# Side-chain changes in a nanobody against an actinomycete carrier domain

The target was a carrier domain-containing protein from Actinomycetes: MGEDEAVALVTTLICRFRKVEASQVPPDADLADTLGFDSLDAAEILAAVHKETGREVEVCSMADLSTVAGIARHLVAAGAGS

The starting nanobody, numbered sequentially along its chain, was: QVQLQESGGGLVQPGGSLRLSCAASGSISRIYIMGWYRQVPGKERELVATIDEGGTTEFADSARGRFTISRGNAKNTVYLQMNNLKPEDTAVYYCWSFVYSGGLGITWGQGTQVTVSS

Predicted structure:
């Protein structure tokens, strides 16, 4: 899965959960500032991503998951061998 | 599967303190986040506090400075110390965790009532 595909997936899930438009979820925008996102919201998205893709996203710090781009990067890394 | 058991709720005077505990049990491979949400009837649930594997915490503005969150030695228990309680803190407090147990998911406790009233 490429980074653009990961961004699109995460954006789609957030828009579905919060009933917002994709234009309200820029990839680099801080989700807490723009949508009131907290750790539960991030965890719900990661669980949904895991269910949809089978990828186990490793979460070391919730600070790394503050944007769509950040979540997408962790999703891409979860699928990489190394 | 994972179960969360809350304890420590109850009735307390304004200015008082309570300590909530939440213990996770079951088939747990890894707990990424544990924390507390609260819900006043008729309102959306709101964050109170979370703590991740690295010990990084997150607090709602209303809880900052009055509440602290910590993990037990076994890492499967989280504690919420609530000081200087106010009537607006009255809610059902839910423990939640982001956990790997045969799959990545979120588990919720049943909730414990905290009532702050004179």
């Amino acid at each position: 899965m490429g980074e653009d595909e990961a961004v699109a997936l995460v954006t789609t899930l957030i828009c579905r959960f919060r009933k917002v438009e994709a234009s309200q979820v820029p990839p680099d925008a801080d989700l807490a500032d723009t949508l009131g996102f907290d750790s539960l919201d991030a965890a719900e998205i990661l669980a949904a991503v895991h269910k949809e893709t089978g990828r186990e996203v490793e979460v070391c710090s919730m600070a790394d998951l503050s944007t769509v781009a950040g979540i997408a990067r962790h999703l891409v890394a979860a699928g990489a061998g190394s | 599967q994972v179960q969360l058991q809350e304890s420590g709720g109850g009735l307390v005077q304004p200015g008082g303190s309570l300590r909530l505990s939440c213990a996770a049990s079951g088939s747990i491979s890894r707990i990424y986040i544990m924390g507390w949400y609260r819900q006043v009837p008729g309102k959306e649930r709101e964050l109170v506090a979370t703590i991740d594997e690295g010990g990084t915490t997150e607090f709602a503005d209303s809880a900052r400075g009055r509440f602290t969150i910590s993990r037990g030695n076994a890492k499967n228990t989280v504690y919420l110390q609530m000081n200087n309680l106010k009537p607006e803190d009255t809610a059902v407090y839910y423990c939640w965790s982001f956990v790997y147990s045969g799959g990545l998911g979120i588990t919720w406790g049943q909730g414990t009532q905290v009532t702050v009233s004179s």

Binding was never measured; every structure and outcome described here is a computed prediction.

## The helical face and the C60 loop

The change I106->V, in the binder's CDR3, left the ranking about the same and was not kept. Valine lay against target L40, A43 and E44 just as isoleucine had, suggesting that the extra carbon contributed little.

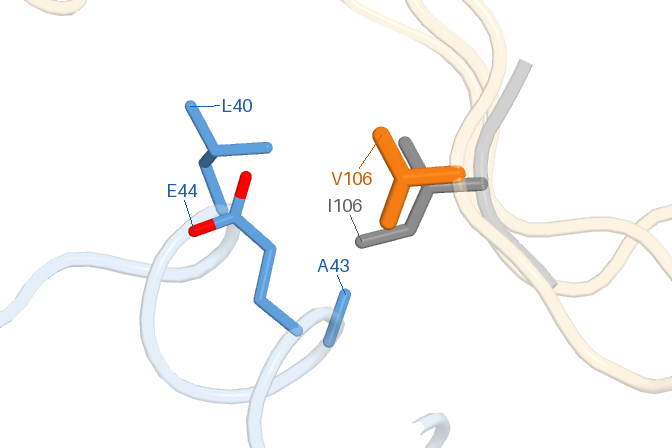
Binder change I106->V beside target L40, A43 and E44, with the old side chain gray, the new one orange and target residues blue. The close-ups each come from a single predicted structure, whose polar contacts are dashed; the text counts only contacts that most of the models share.

Pairing G54->I in CDR2 with I106->Y also ranked level with the starting design, which remained the running best. Binder I54 reached target S61, whereas glycine had only grazed C60, and tyrosine kept the existing partners of position 106. Both sites appeared to tolerate bulk without evident benefit.

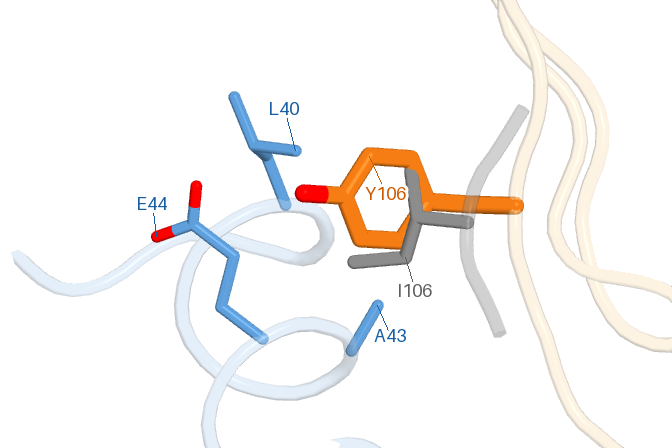
Binder change I106->Y beside target L40, A43 and E44.

A variant with D52->W in CDR2 and F98->L in CDR3 ranked higher and became the running best. The aspartate had only skimmed target C60, S61 and M62, but tryptophan packed against these and also V59 and L65. Leucine preserved the phenylalanine's contacts with target A43 and L46. Burial of this largely nonpolar patch may have outweighed contacts lost by binder Y32, I33 and Y37, although the changes were not tested separately.

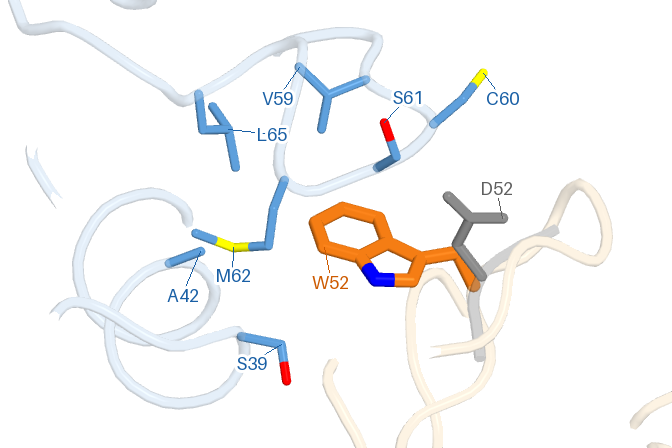
Binder change D52->W among target S39, A42, V59, C60, S61, M62 and L65.

With I33->E in CDR1 and T50->S in CDR2, the design ranked lower. Binder position 33 traded packing on target A43 for a hydrogen bond to S39, while serine kept the threonine's bond to S39 but lost its packing. Polar contact was apparently a poor substitute for nonpolar surface.

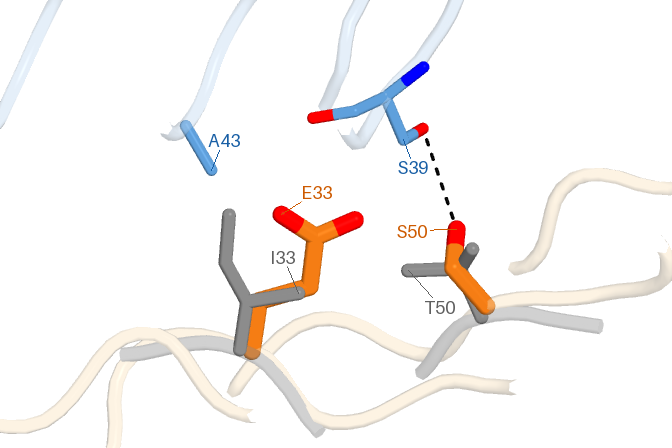
Binder changes I33->E and T50->S near target S39 and A43.

The CDR3 change Y100->S ranked higher and was carried forward. Tyrosine had rested on target H50 and E56; serine instead hydrogen-bonded to E56. Binder R30 and Y32 gained packing on target E58, and binder L104 on target E56. A small hydroxyl side chain probably suited the carboxylate while letting its neighbours settle closer.

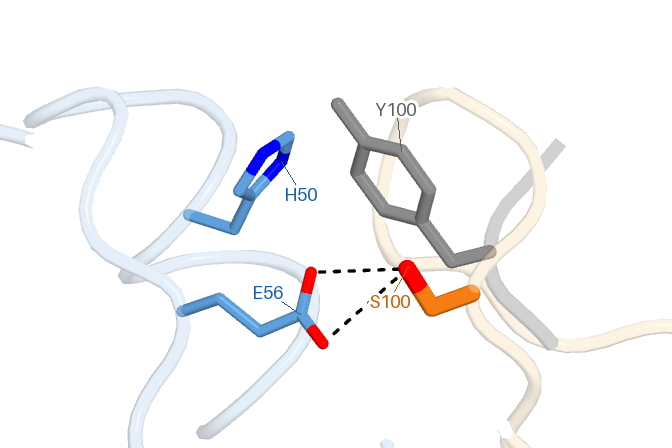
Binder change Y100->S beside target H50 and E56.

No appreciable shift in rank followed E58->D in the binder's CDR2 together with I106->V, and neither was retained. The shorter aspartate lost the hydrogen bond to target S39 and only brushed M62, on which glutamate had packed. Valine still met target A43 and E44. The lost contacts thus seemed dispensable in this setting.

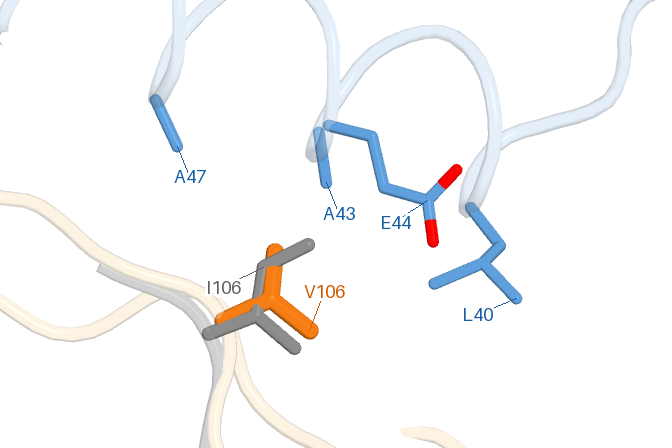
Binder change I106->V with target L40, A43, E44 and A47.

Restoring the original residues through W52->D and L98->F produced a lower-ranking design. Aspartate touched target M62 and bonded to its backbone, but gave up the tryptophan's broad coverage from S39 to the C60 loop and L65. Phenylalanine added target V59 to its contacts, which did not appear to compensate.

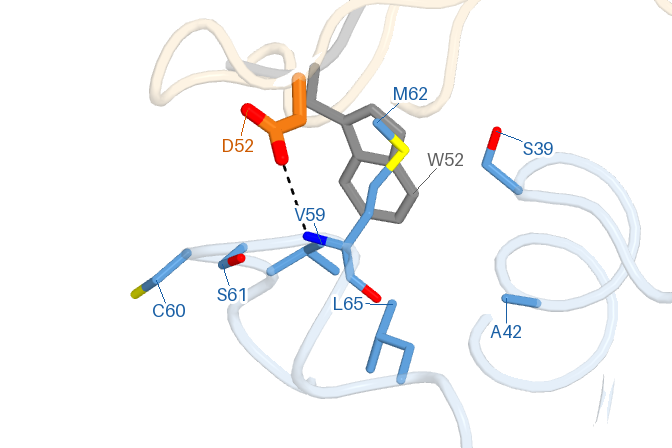
Binder change W52->D among target S39, A42, V59, C60, S61, M62 and L65.

## The acidic edge and neighbouring loop

The CDR3 pair S100->E and G105->D ranked lower than the running best. Glutamate replaced the hydrogen bond to target E56 with a nearby like charge, and binder R30 and Y32 lost packing along the target's E56–E58 stretch. Binder D105, like glycine, hardly touched target A47. Repulsion at position 100 was the more plausible cause.

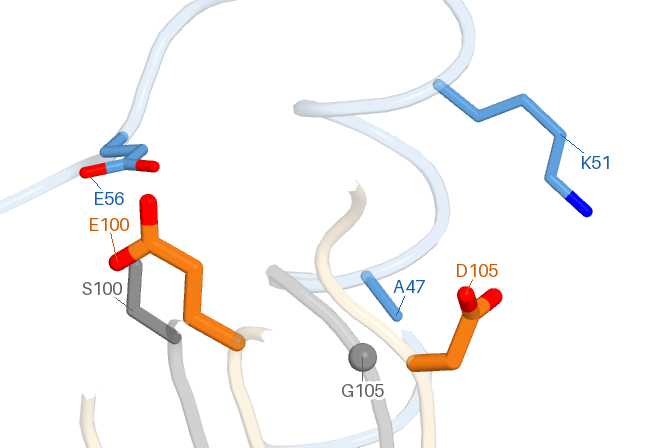
Binder changes S100->E and G105->D near target A47, K51 and E56.

Rank also fell when the binder received Y32->W in CDR1 and E58->T in CDR2. Tryptophan spread over target E56, V57 and E58 but lacked the tyrosine's hydrogen bond to E56, while threonine lost the bond to target S39 and the packing on M62. Binder E53 also came close to target E58, a potentially repulsive pairing.

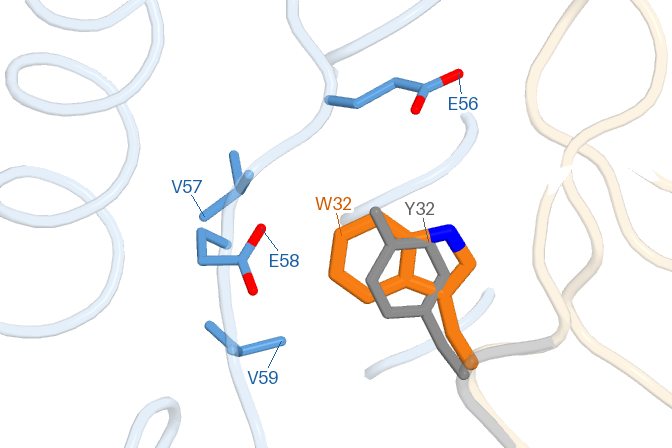
Binder change Y32->W beside target E56, V57, E58 and V59.

On its own, G54->D ranked about the same and was set aside. Where glycine had made only glancing contact, aspartate packed on target C60 and S61 and formed a main-chain hydrogen bond with C60. As with isoleucine at this position, added contact brought no evident advantage.

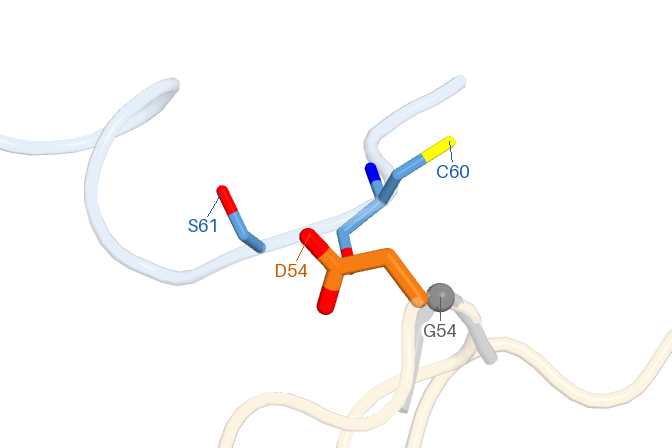
Binder change G54->D beside target C60 and S61.

Combining W52->Y with S100->E ranked far lower. Tyrosine retained target V59, C60 and S61 and bonded to the M62 backbone, but no longer reached S39 or L65. Binder E100 again faced target E56, and binder R30 and Y32 again lost packing. Reduced coverage and charge repulsion may both have contributed.

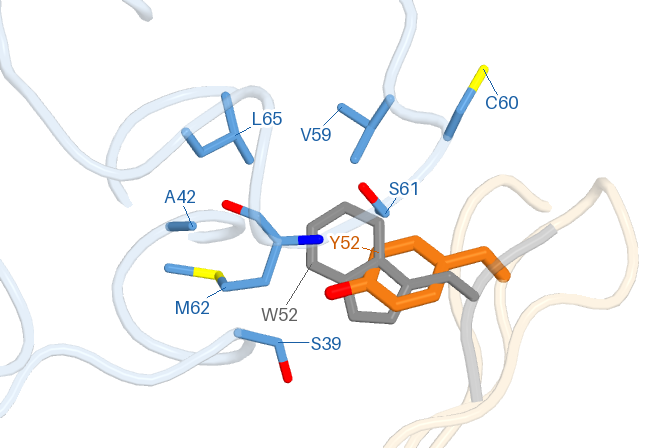
Binder change W52->Y among target S39, A42, V59, C60, S61, M62 and L65.

## CDR3 along the target helix

The variant carrying L104->S and I106->R, both in CDR3, ranked far lower. In the running best, leucine lay on target L46, H50 and E56, and isoleucine on A43 and E44. The variant could not be placed reliably on the target, so its contacts were unknown; replacing both hydrophobic side chains with polar ones may have undermined the loop's hold on the helix.

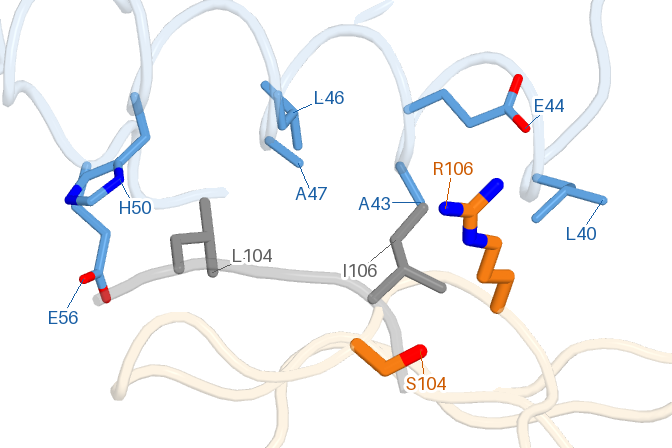
Binder changes L104->S and I106->R, overlaid on the earlier design's pose, near target L40, A43, E44, L46, A47, H50 and E56.

A large drop in rank accompanied R30->F in CDR1 with L104->N. Phenylalanine found no stable partner, forfeiting the arginine's salt bridge to target E58. Asparagine touched target E56 and bonded to the V57 backbone but left L46 and H50. Either loss could have been responsible.

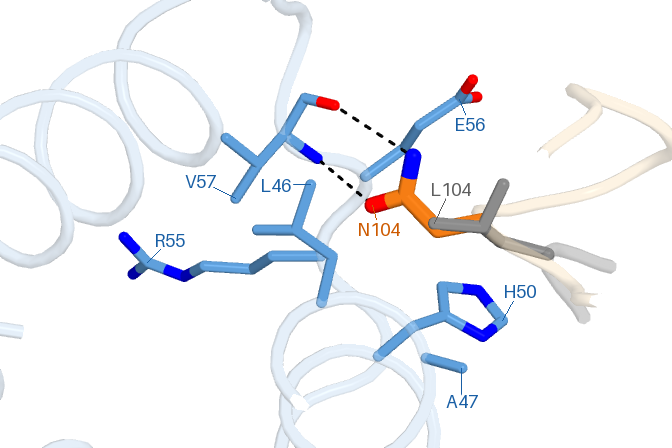
Binder change L104->N near target L46, A47, H50, R55, E56 and V57.

Together, the CDR3 changes W96->M and I106->V ranked higher, and both entered the running best. Methionine touched only target L40, whereas tryptophan had also covered S39 and A43; valine kept A43 and E44. Binder I33 now packed on target A43, and framework Y37 packed on and hydrogen-bonded to target D38. Since I106->V had earlier been neutral, the slimmer methionine may have allowed a closer fit, but it was never tested alone.

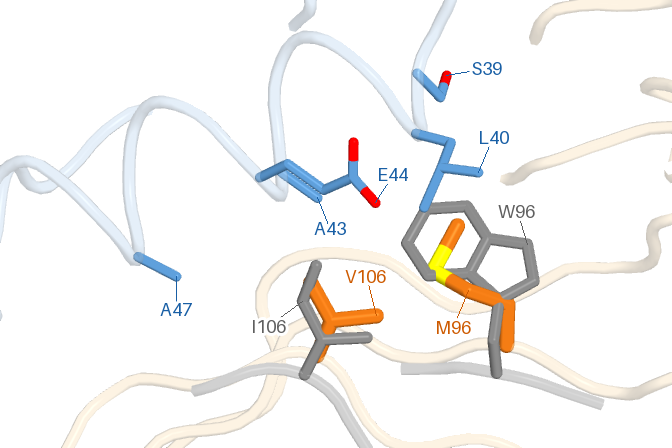
Binder changes W96->M and I106->V near target S39, L40, A43, E44 and A47.

## The flanks of the interface

In CDR2, T56->I ranked lower. Both side chains packed on target S61, so the local contact did not explain the result. Backbone hydrogen bonds disappeared between binder G54 and target C60 and between binder L104 and target H50, which suggested a small shift in the whole pose.

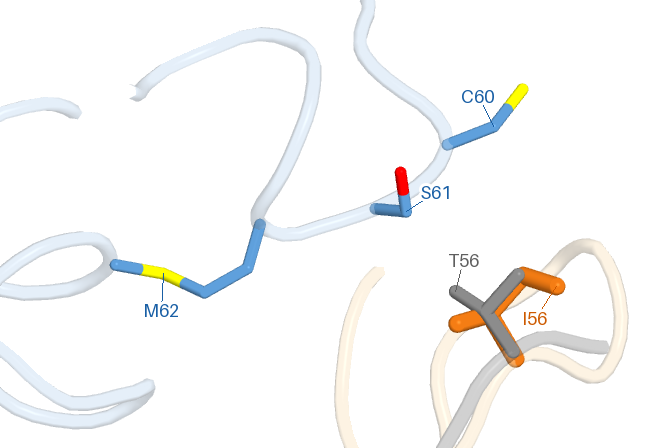
Binder change T56->I beside target C60, S61 and M62.

Made alone, L104->S ranked far lower. Leucine had nestled among target L46, A47, H50 and E56, with a backbone hydrogen bond to H50, whereas serine made no lasting contact. This change was therefore sufficient for a large predicted loss, probably because it left a hydrophobic patch uncovered.

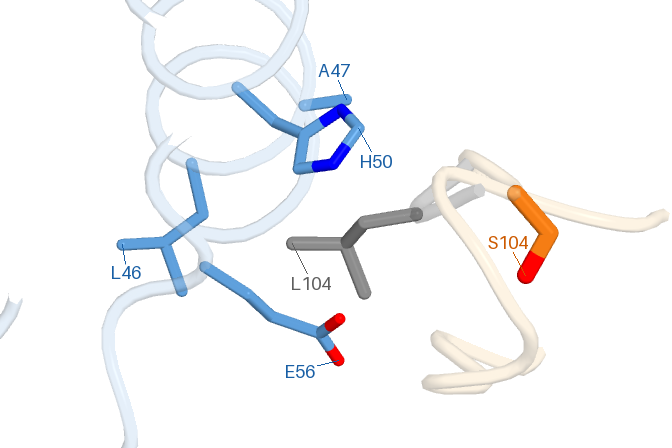
Binder change L104->S beside target L46, A47, H50 and E56.

The CDR2 changes T50->Y and T56->L sent the design far down the ranking. Binder T50 had packed on and hydrogen-bonded to target S39, and binder T56 had rested on S61. No dependable pose emerged for the variant, so crowding of S39 by the much larger tyrosine remained only a conjecture.

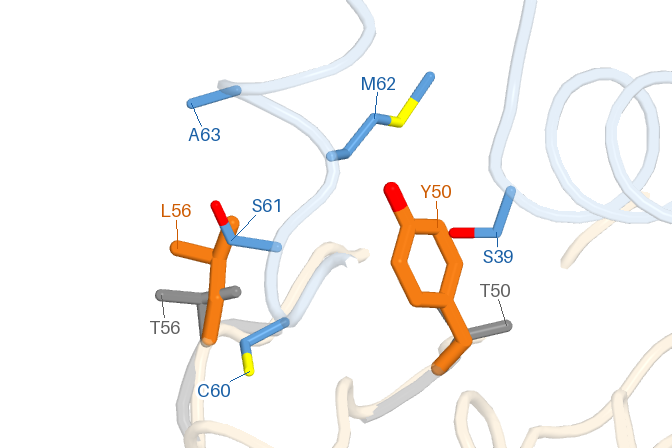
Binder changes T50->Y and T56->L, overlaid on the earlier design's pose, near target S39, C60, S61, M62 and A63.

With Y32->S in CDR1 and E53->Y in CDR2, the variant ranked far below the running best. Serine lost the tyrosine's hydrogen bond to target E56 and its packing on E56 and E58, presumably being too short to reach them. Binder position 53 stayed marginal to the interface, and binder G54 lost its backbone bond to target C60.

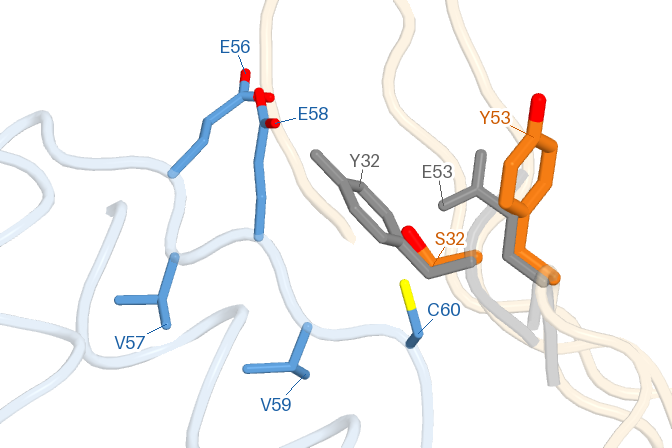
Binder changes Y32->S and E53->Y near target E56, V57, E58, V59 and C60.

Y32->F with L104->P likewise ranked far lower. Phenylalanine still lay on target E56 but had no hydroxyl to bond with it, and no longer touched target E58. Proline kept target A47, H50 and E56 but lost L46 and the backbone bond to H50. Binder R30 and G54 also lost contacts, and the penalty could not be divided between the changes.

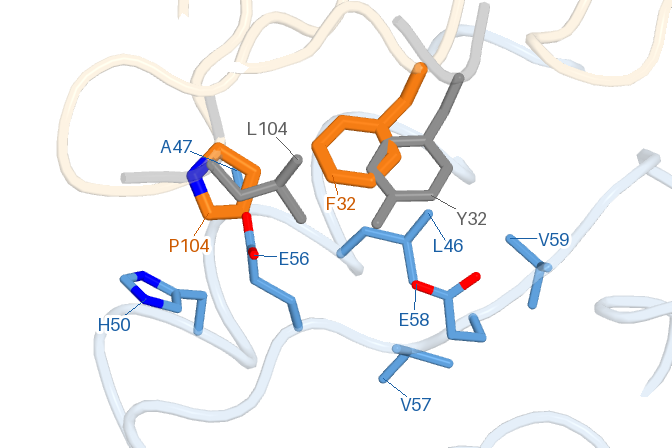
Binder changes Y32->F and L104->P near target L46, A47, H50, E56, V57, E58 and V59.

## What the target favors

The best design overall carried D52->W, W96->M, F98->L, Y100->S and I106->V. It ranked far higher than the starting design, and its interface was predicted with confidence.

Its sequence was: QVQLQESGGGLVQPGGSLRLSCAASGSISRIYIMGWYRQVPGKERELVATIWEGGTTEFADSARGRFTISRGNAKNTVYLQMNNLKPEDTAVYYCMSLVSSGGLGVTWGQGTQVTVSS

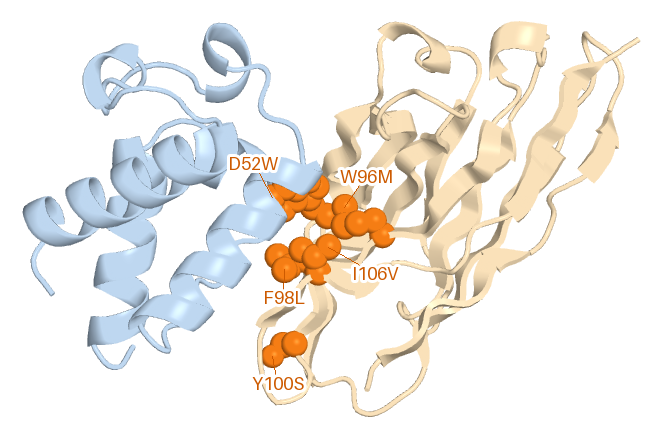
The final complex, with the target pale blue, the binder pale orange and side chains that differ from the start shown as orange spheres.

The predictions favored hydrophobic anchors at binder positions 52 and 104: a broad tryptophan spanning target S39, A42, the C60–M62 stretch and L65, and a leucine against target L46, A47 and H50. Between them, moderately sized nonpolar side chains at binder positions 33, 96, 98 and 106 covered target L40, A43 and L46. Binder positions 54 and 106 tolerated some variation.

The target's acidic edge was best matched by a positive charge and hydroxyl donors, with binder R30 facing target E58 and binder Y32 and S100 bonding to target E56. Binder T50 and Y37 supplied hydrogen bonds to target S39 and D38, and threonine was preferred at binder position 56.

The predictions argued against a negative charge at binder position 100, a polar residue or proline at 104, a smaller side chain at 52 and replacement of Y32, although much of this evidence came from paired changes. Extra contacts alone did not reliably raise a design's rank.